# Reading an antibody interface on a UPF0235 protein, substitution by substitution

The surface this antibody covers is assembled from three parts of its target, the UPF0235 protein FRD01_16450 from Microvenator marinus. The N-terminal strand, a second stretch of strand and the C-terminal helix come together in a patch of hydrophobic side chains and scattered acidic ones.

Target sequence: MSVFEAKDGGTLIRVYAAPRASKEAVIGEFDGMLKVAVKAPPVDGAANKAFEKFLGKKLGSPVTLVSGASGRRKVFWVEMDPEDVAARLA

Starting antibody Fv: VH: DVQLVESGGGLVQPGGSRKLSCAASGFTFSSYDMHWVRQAPEMGLEWVAYISSDGSKKYYGDTVKGRFTISRDNPKNTLFLQMTSLRSEDTAMYYCARGRRIAPNLYSPLRYWGQGTSVTVSS VL: NIMLTQSPSSLAVSAGERVTMSCKSTQSVLYTFFALNLLAWYQQKPGQSPKLLIYWASFRHSGVPDRFTGSGSGTDFTLTINSVQPEDLAVYYCHQTYNGWTFGGGTKLEIK

This is the structural model for those sequences.
């Protein structure tokens, strides 16, 4: 599957989560997902909020977790065209 | 509404020169890369040339390299193709098309095309 | 240079039939950072400019009907028209942007 998918006037972003990282970054592709690092620990939804915040800041638009709340394989959605999402995450 | 309008085509003799123009409107021209693509009669599409948004990078297809020069005038929203040493095989419909460099070595599809201008190279 | 080979060069089908056509690249067109296949499909109807149909192998451009589906990865790509309509009469071109800009030779679709 592709890292990005057009959906409902926006884009789904398939993420492989790397919490507890030394810095926050988009790292690249892993297993059909975009590997994203955040500093927050993987407890009490803190990492999920950190991913939404990091991606939201990078994209300049609110980002919502759609699936994968308790695992490393997560899907987020943003109301942006896939091409613009790719441009900002590069 | 994105619009691309080519002009400057016509009949030209072999060995001659011709400069094509592409007038752009409906978008911030200086933010986008531009291409020329051609199509000989009854033939497929052939990519001709690329120019980056600021004009600093230019690439050409092997069949036109050394004879054609792509350029742009960003204040005037105009793309150009200077053709020299024209040959019969340069006879084609010439399209301009809008592209974009999304990231280093990541280029967009050609989302918007003009209607084309015809160049005929004939004695 | 990356070469794209399309097959078949032409085909004719009845309205309502399923059509598949192939585009094969001499090299992978996978942009690894985002796992994007940098291959697009264009539709050119008689007397018209080409129009973007599919990009990044499988993304439908805005306004493209759901009957058009792109698939494949790396070097092998397919465009499928699930139930061909009379207005789908066109030549279909694949195009790569991974290294340079190369079009395939086209597949001409006719409706019986």
């Amino acid at each position: 599957m592709s890292v990005f998918e057009a959906k409902d006037g926006g884009t789904l972003i398939r993420v492989y989560a790397a919490p507890r990282a030394s810095k926050e970054a988009v790292i690249g592709e892993f297993d059909g997902m975009l590997k994203v690092a955040v500093k927050a620990p993987p407890v009490d939804g803190a990492a999920n909020k950190a991913f939404e915040k990091f991606l939201g800041k990078k994209l300049g638009s609110p980002v919502t977790l759609v699936s994968g709340a308790s695992g490393r394989r997560k899907v987020f959605w943003v109301e942006m065209d896939p091409e613009d999402v790719a441009a900002r995450l590069a | 509404d994105v619009q691309l309008v080519e002009s400057g085509g016509g009949l030209v003799q072999p060995g001659g020169s011709r400069k094509l123009s592409c007038a752009a409107s409906g978008f911030t021209f200086s933010s986008y890369d531009m291409h020329w693509v051609r199509q000989a009669p009854e033939m497929g599409l052939e990519w001709v040339a690329y120019i980056s948004s600021d004009g600093s990078k230019k690439y050409y297809g092997d069949t036109v390299k050394g004879r054609f020069t792509i350029s742009r005038d960003n204040p005037k929203n105009t793309l150009f193709l200077q053709m020299t040493s024209l040959r019969s095989e340069d006879t084609a419909m010439y399209y301009c098309a809008r592209g974009r460099r999304i990231a280093p070595n990541l280029y967009s599809p050609l989302r918007y095309w003009g209607q084309g201008t015809s160049v005929t190279v004939s004695s | 240079n990356i070469m794209l080979t399309q097959s078949p060069s032409s085909l004719a089908v009845s309205a309502g039939e399923r059509v598949t056509m192939s585009c094969k690249s001499t090299q992978s067109v996978l942009y690894t950072f985002f796992a994007l296949n940098l291959l697009a499909w264009y539709q050119q109807k008689p007397g018209q400019s080409p129009k973007l149909l599919i990009y990044w192998a499988s993304f439908r451009h805005s306004g493209v009907p759901d009957r058009f589906t792109g698939s494949g990865s790396g070097t092998d790509f397919t465009l499928t028209i699930n139930s061909v309509q009379p207005e789908d009469l066109a030549v279909y071109y694949c195009h790569q942007t991974y290294n340079g800009w190369t079009f395939g030779g086209g597949t001409k679709l006719e409706i019986k």

Antibody residues carry H: for the heavy chain or L: for the light chain, while target residues have no prefix. Numbering runs sequentially along each chain. All structures and changes in binding here come from computation, not experiment.

At the start, CDR-H3 meets the helix: H:R100 and H:R111 form salt bridges with D84 and E83, and H:I102 lies against E83, A86 and A87. From CDR-L1, L:F33 covers V26 to G28 and L:F34 reaches between strands and helix, while L:W56 and L:F59 of CDR-L2 flank P82. Each mutant is compared with the reference, the best design up to that point.

## H:A103S

H:A103, in CDR-H3, only grazes A90 at the target's C-terminus. Serine here is expected to enhance affinity greatly, and the mutant becomes the reference.

The serine is just as peripheral, but L:F34 gains packing and a backbone hydrogen bond with V3, while L:A35 loses E29. The benefit may be indirect, through how the loops settle.

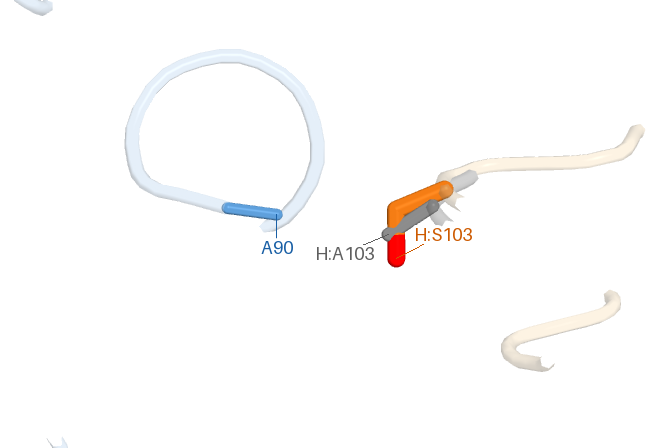
H:A103S beside A90, with the old side chain in gray, the new one in orange and target residues in blue. Here and below, any dashes link polar atoms that lie close in one sampled model; only those that persist from model to model count as bonds in the text.

## H:P109A

Further along CDR-H3, H:P109 brushes E83. The alanine mutant is expected to enhance affinity and takes over as the reference.

Alanine also makes little contact. L:A35 regains E29, and L:F59 trades A6 for S2. Removing the proline ring may let the loop relax.

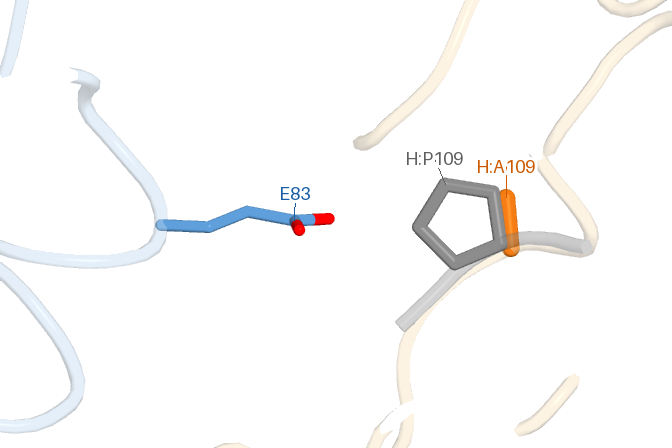
H:P109A near E83.

## L:F34I + L:F59W

L:F34 nestles among V3, F4, L34, A86, L89 and A90, and L:F59 rests on S2, F4 and P82. Together, the substitutions are expected to reduce affinity sharply.

Isoleucine keeps only F4, A86 and A90, while tryptophan covers F4, E5, A6 and P82. An underfilled hydrophobic pocket is a plausible cause, though the two effects cannot be separated.

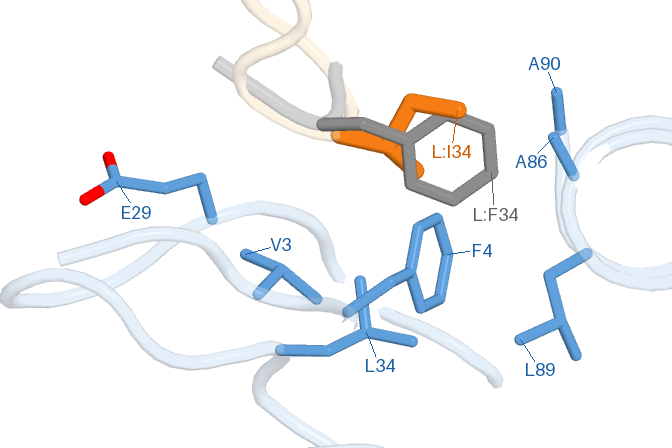
L:F34I with V3, F4, E29, L34, A86, L89 and A90.

## H:L106D + L:F59H

H:L106 sits at the fringe of A86, and L:F59 lies across S2, F4 and P82. Expect this pair to reduce affinity by a wide margin.

The aspartate has no lasting contact, and histidine replaces packing with hydrogen bonds to S2 and the F4 backbone. H:I102 loses its hold on the helix, and H:R101 nears the like-charged R88. Either substitution could be responsible.

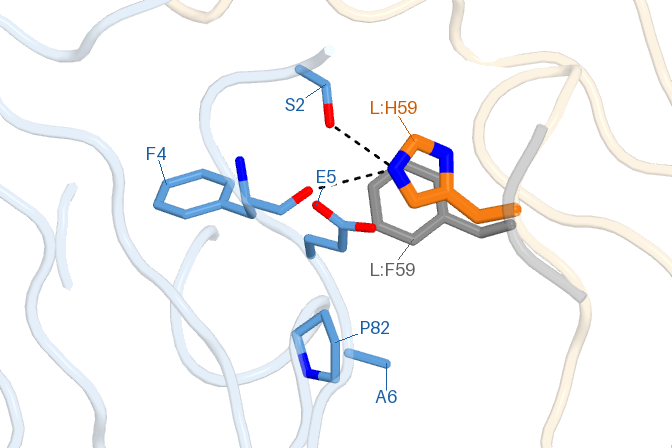
L:F59H with S2, F4, E5, A6 and P82.

## H:S108D

H:S108 makes glancing contact with E83. An aspartate is expected to reduce affinity substantially.

It stays at the edge of E83, where the two negative charges probably repel. The contacts of L:A35 with E29 and L:F59 with S2 also disappear.

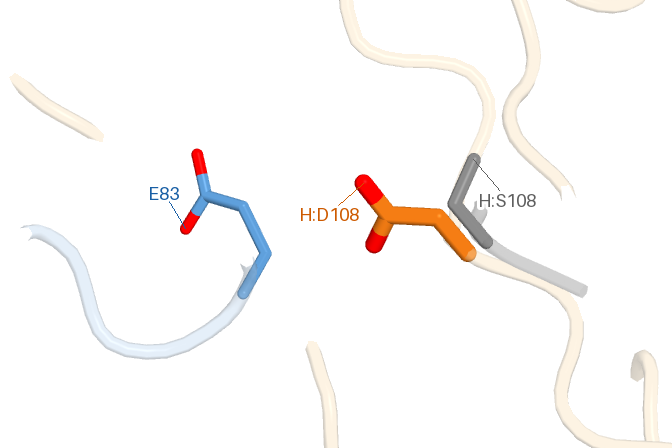
H:S108D next to E83.

## L:F59Q

This mutant changes only L:F59, the ring spanning S2, F4 and P82. Glutamine is expected to reduce affinity.

Its amide hydrogen-bonds to the backbone of F4 and A6, but the ring's packing is gone. Exposed backbone can already bond with water, so the new bonds probably fail to repay that loss.

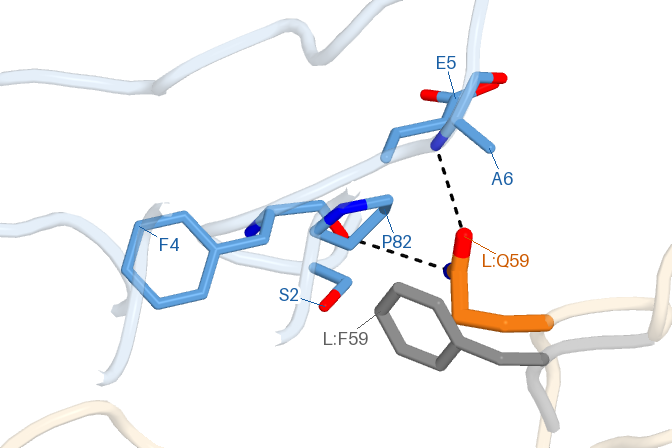
L:F59Q with S2, F4, E5, A6 and P82.

## H:R111G + L:F34L

H:R111 pairs with E83, and L:F34 fills the pocket between strands and helix. The combined change is expected to reduce affinity.

Glycine gives up the salt bridge. Leucine, like isoleucine, misses V3, L34 and L89, which suggests that a branched side chain cannot match the ring's reach. This mutant alone cannot apportion the loss.

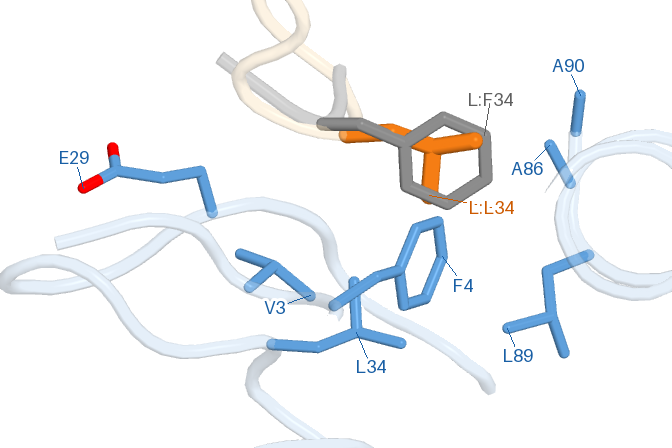
L:F34L with V3, F4, E29, L34, A86, L89 and A90.

## H:S108L + L:T32L

H:S108 skims E83, and L:T32 in CDR-L1 skims E29. Installing leucine at both is expected to reduce affinity.

H:L108 now presses against E83, but H:I102 loses that contact, and L:L32 remains marginal. Extra hydrophobic bulk beside these acids may merely displace existing packing.

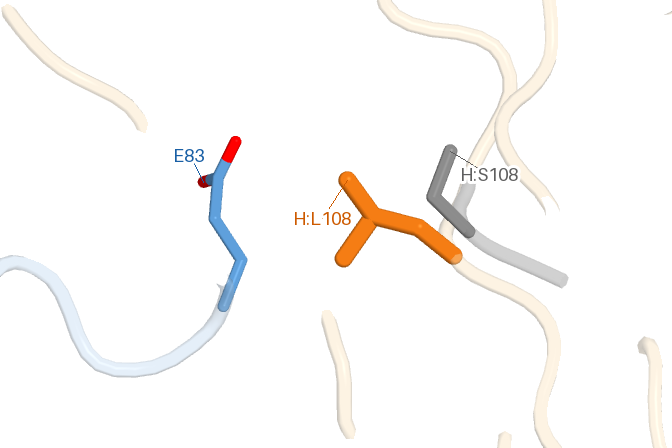
H:S108L beside E83.

## H:L106G

H:L106 has only a light touch on A86. Removing its side chain is expected to reduce affinity.

Glycine makes no stable contact. H:I102 loses E83, L:F59 loses P82, and H:R100 approaches the positive R88. The leucine may help shape CDR-H3 more than it grips the target.

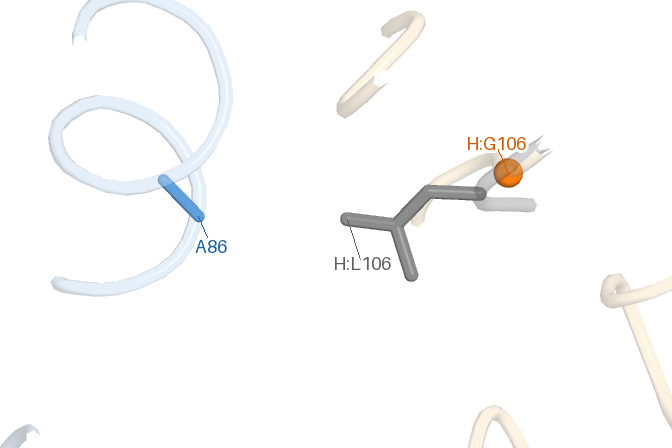
H:L106G near A86.

## L:Y55D

L:Y55 is a framework residue at the margin of P82 and E83. With aspartate, the mutant is expected to reduce affinity severely.

The complex cannot be modelled reliably, so the new contacts are unknown. Placing an acid near E83 and removing a ring that may brace neighboring loops are both possible costs.

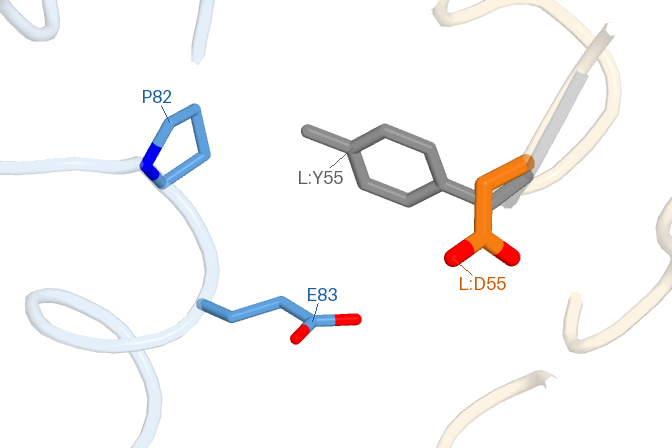
L:Y55D overlaid on the reference pose, with P82 and E83.

## L:A35R + L:W56I

L:A35 lies against E29, and L:W56 covers P82, E83 and A86. These substitutions are expected to reduce affinity markedly.

The arginine forms a salt bridge with E29, hydrogen-bonds with M1 and S2, and reaches G32. Isoleucine retains only P82. Lost coverage of the helix may outweigh the exposed polar gains, although neither substitution is tested alone.

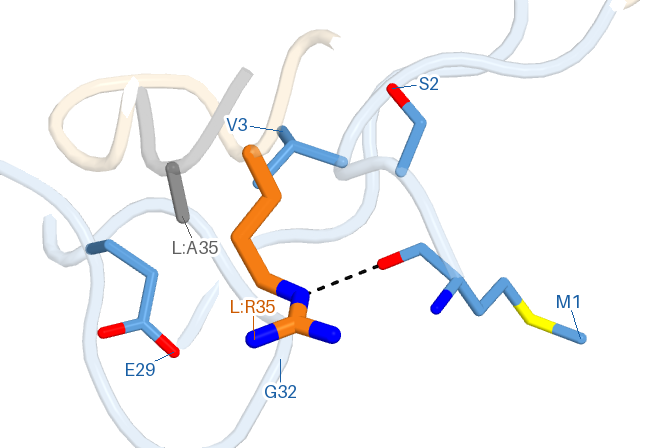
L:A35R with M1, S2, V3, E29 and G32.

## L:T32G

L:T32 is only just in range of E29. Glycine here is expected to reduce affinity.

The contacts are essentially unchanged and do not explain the result. Glycine might loosen the loop that presents L:F33 and L:F34.

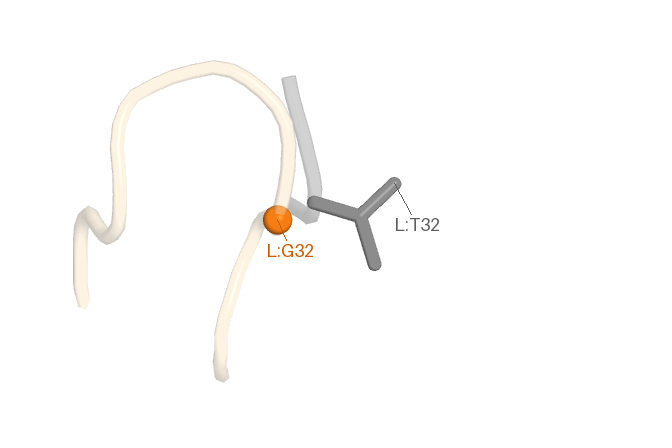
L:T32G, with no target residue close enough to draw.

## H:P104K + H:R111G

H:P104 has no persistent target contact, while H:R111 makes its salt bridge with E83. This pair is expected to enhance affinity, and both substitutions enter the reference.

Neither new residue holds the target, and the L:A35–E29 and L:F59–S2 contacts lapse, so contacts do not account for the gain. Altered loop shape or long-range attraction between lysine and the acidic patch could contribute. The salt bridge appears dispensable in this setting, which casts suspicion on L:F34L in the earlier pairing.

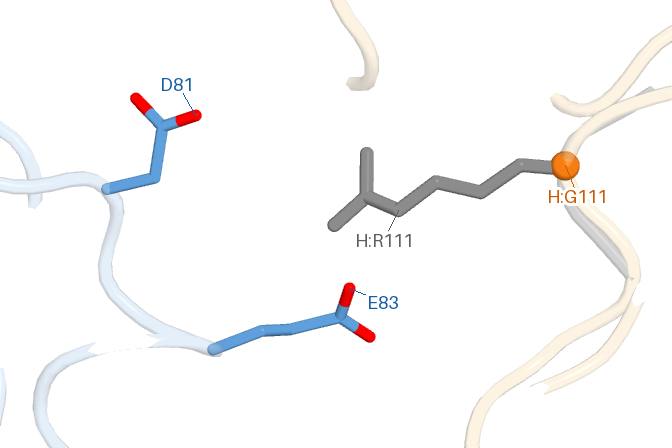
H:R111G with D81 and E83.

## L:F33Y

L:F33 lies along V26, I27 and G28 and shares a backbone hydrogen bond with E29. Adding a hydroxyl is expected to reduce affinity.

Tyrosine preserves those contacts and adds a hydrogen bond to the V26 backbone. Perhaps stripping water from the hydroxyl costs more than the bond returns.

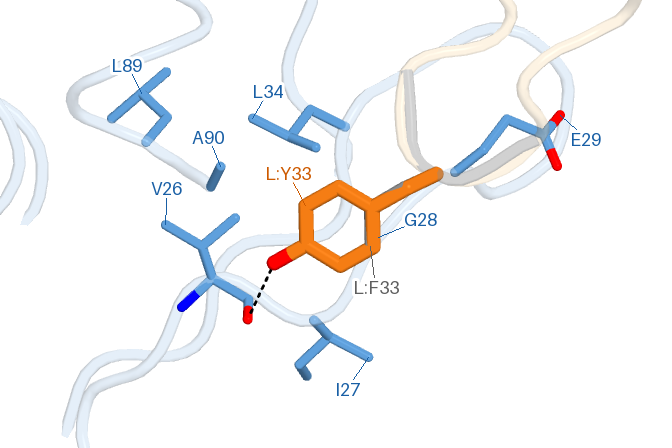
L:F33Y with V26, I27, G28, E29, L34, L89 and A90.

## H:S103W

H:S103, carried over from the first mutant, sits at the edge of A90. Tryptophan is expected to reduce affinity heavily.

It contacts V26, G28, E29, L34 and L89 and hydrogen-bonds with E29 and A86, but the antibody shifts. L:F33 loses V26 and I27, and H:I102 loses E83. The large ring seems to compete for surface the light chain already occupies.

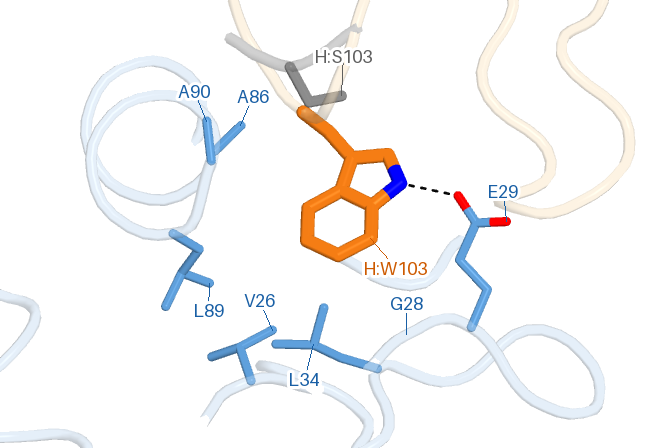
H:S103W, with the old binder overlaid on the new pose, among V26, G28, E29, L34, A86, L89 and A90.

## L:F34W + L:W56Q

L:F34 occupies the pocket and bonds to the V3 backbone, while L:W56 rests on P82, E83 and A86. Changing both is expected to reduce affinity drastically.

No trustworthy binding arrangement emerges. Tryptophan may overfill the pocket, glutamine may leave the helix uncovered, or both.

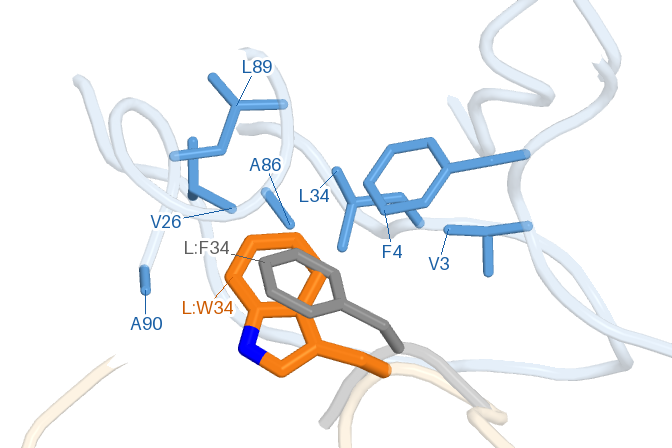
L:F34W overlaid on the reference pose, with V3, F4, V26, L34, A86, L89 and A90.

## L:F59K

In the current reference, L:F59 contacts F4, E5 and P82. A lysine is expected to reduce affinity steeply.

The position of the antibody becomes too uncertain to read contacts. Despite the nearby acid E5, this site seems to prefer a nonpolar ring, consistent with the glutamine result.

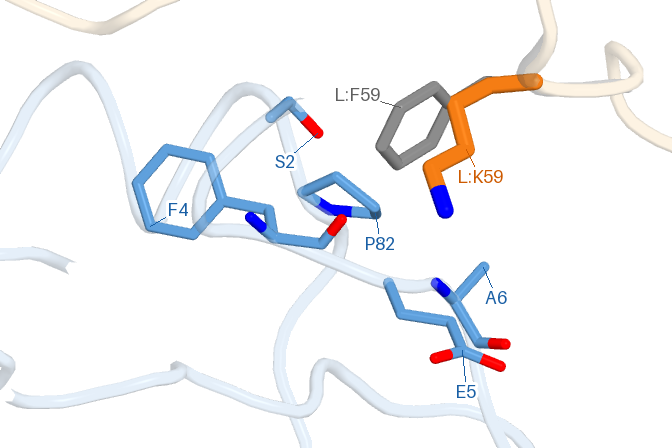
L:F59K overlaid on the reference pose, with S2, F4, E5, A6 and P82.

## H:L106D

H:L106, still on the outskirts of A86, now becomes aspartate without an accompanying substitution. The change is expected to reduce affinity.

As with glycine, the new residue does not engage the target, and H:I102 loses E83. L:F34 also loses its hydrogen bond with V3. Both replacements point to a supporting role for leucine in the loop.

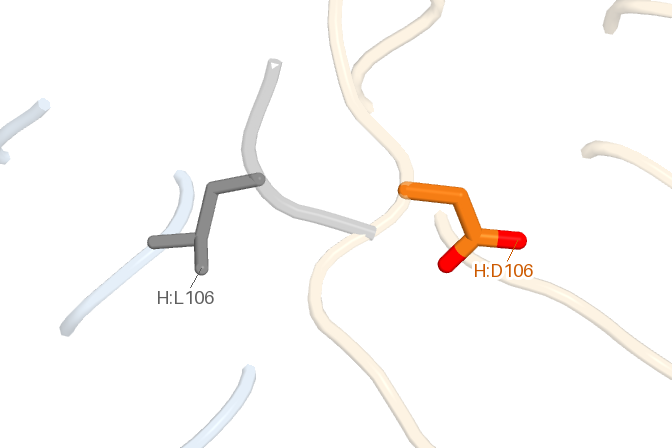
H:L106D, with the old binder overlaid on the new pose and no target residue close enough to draw.

## What this target wants from a binder

The best design carries H:A103S + H:P104K + H:P109A + H:R111G. Relative to the start, it is expected to enhance affinity greatly, and its interface is modelled with confidence.

Final sequence: VH: DVQLVESGGGLVQPGGSRKLSCAASGFTFSSYDMHWVRQAPEMGLEWVAYISSDGSKKYYGDTVKGRFTISRDNPKNTLFLQMTSLRSEDTAMYYCARGRRISKNLYSALGYWGQGTSVTVSS VL: NIMLTQSPSSLAVSAGERVTMSCKSTQSVLYTFFALNLLAWYQQKPGQSPKLLIYWASFRHSGVPDRFTGSGSGTDFTLTINSVQPEDLAVYYCHQTYNGWTFGGGTKLEIK

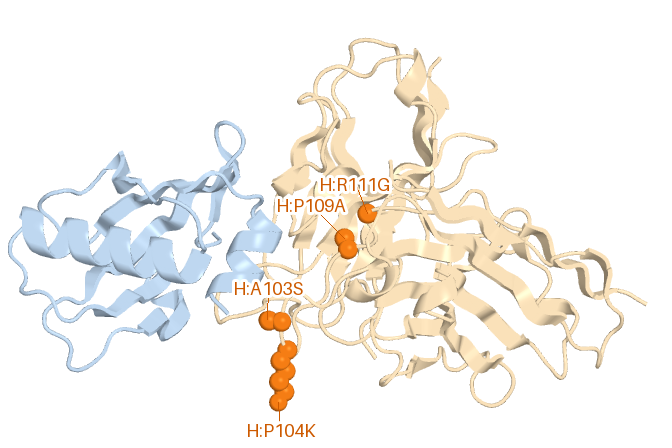
The final complex, with the target in pale blue, the binder in pale orange and the changed side chains as orange spheres.

The predictions favor keeping the light chain's aromatic residues. L:F34 fits the pocket formed by V3, F4, L34, A86, L89 and A90, and L:W56 covers P82, E83 and A86, though the evidence for both comes from paired substitutions. Single substitutions support phenylalanine at L:33 against V26 to G28, phenylalanine at L:59 between F4 and P82, and tyrosine at L:55 beside E83.

On the heavy chain, H:I102 covers the helix and H:R100 pairs with D84 in the final model, although neither is varied. The expected gains come from CDR-H3 positions with little direct contact or an expendable salt bridge: serine at H:103, alanine at H:109, and lysine at H:104 together with glycine at H:111. Leucine at H:106 and threonine at L:32 appear worth keeping despite their peripheral positions.

The predictions argue against acids near E83, bulk at H:103, and giving up aromatic packing for hydrogen bonds. On this surface, an added contact often accompanies a worse design, so check what each one displaces.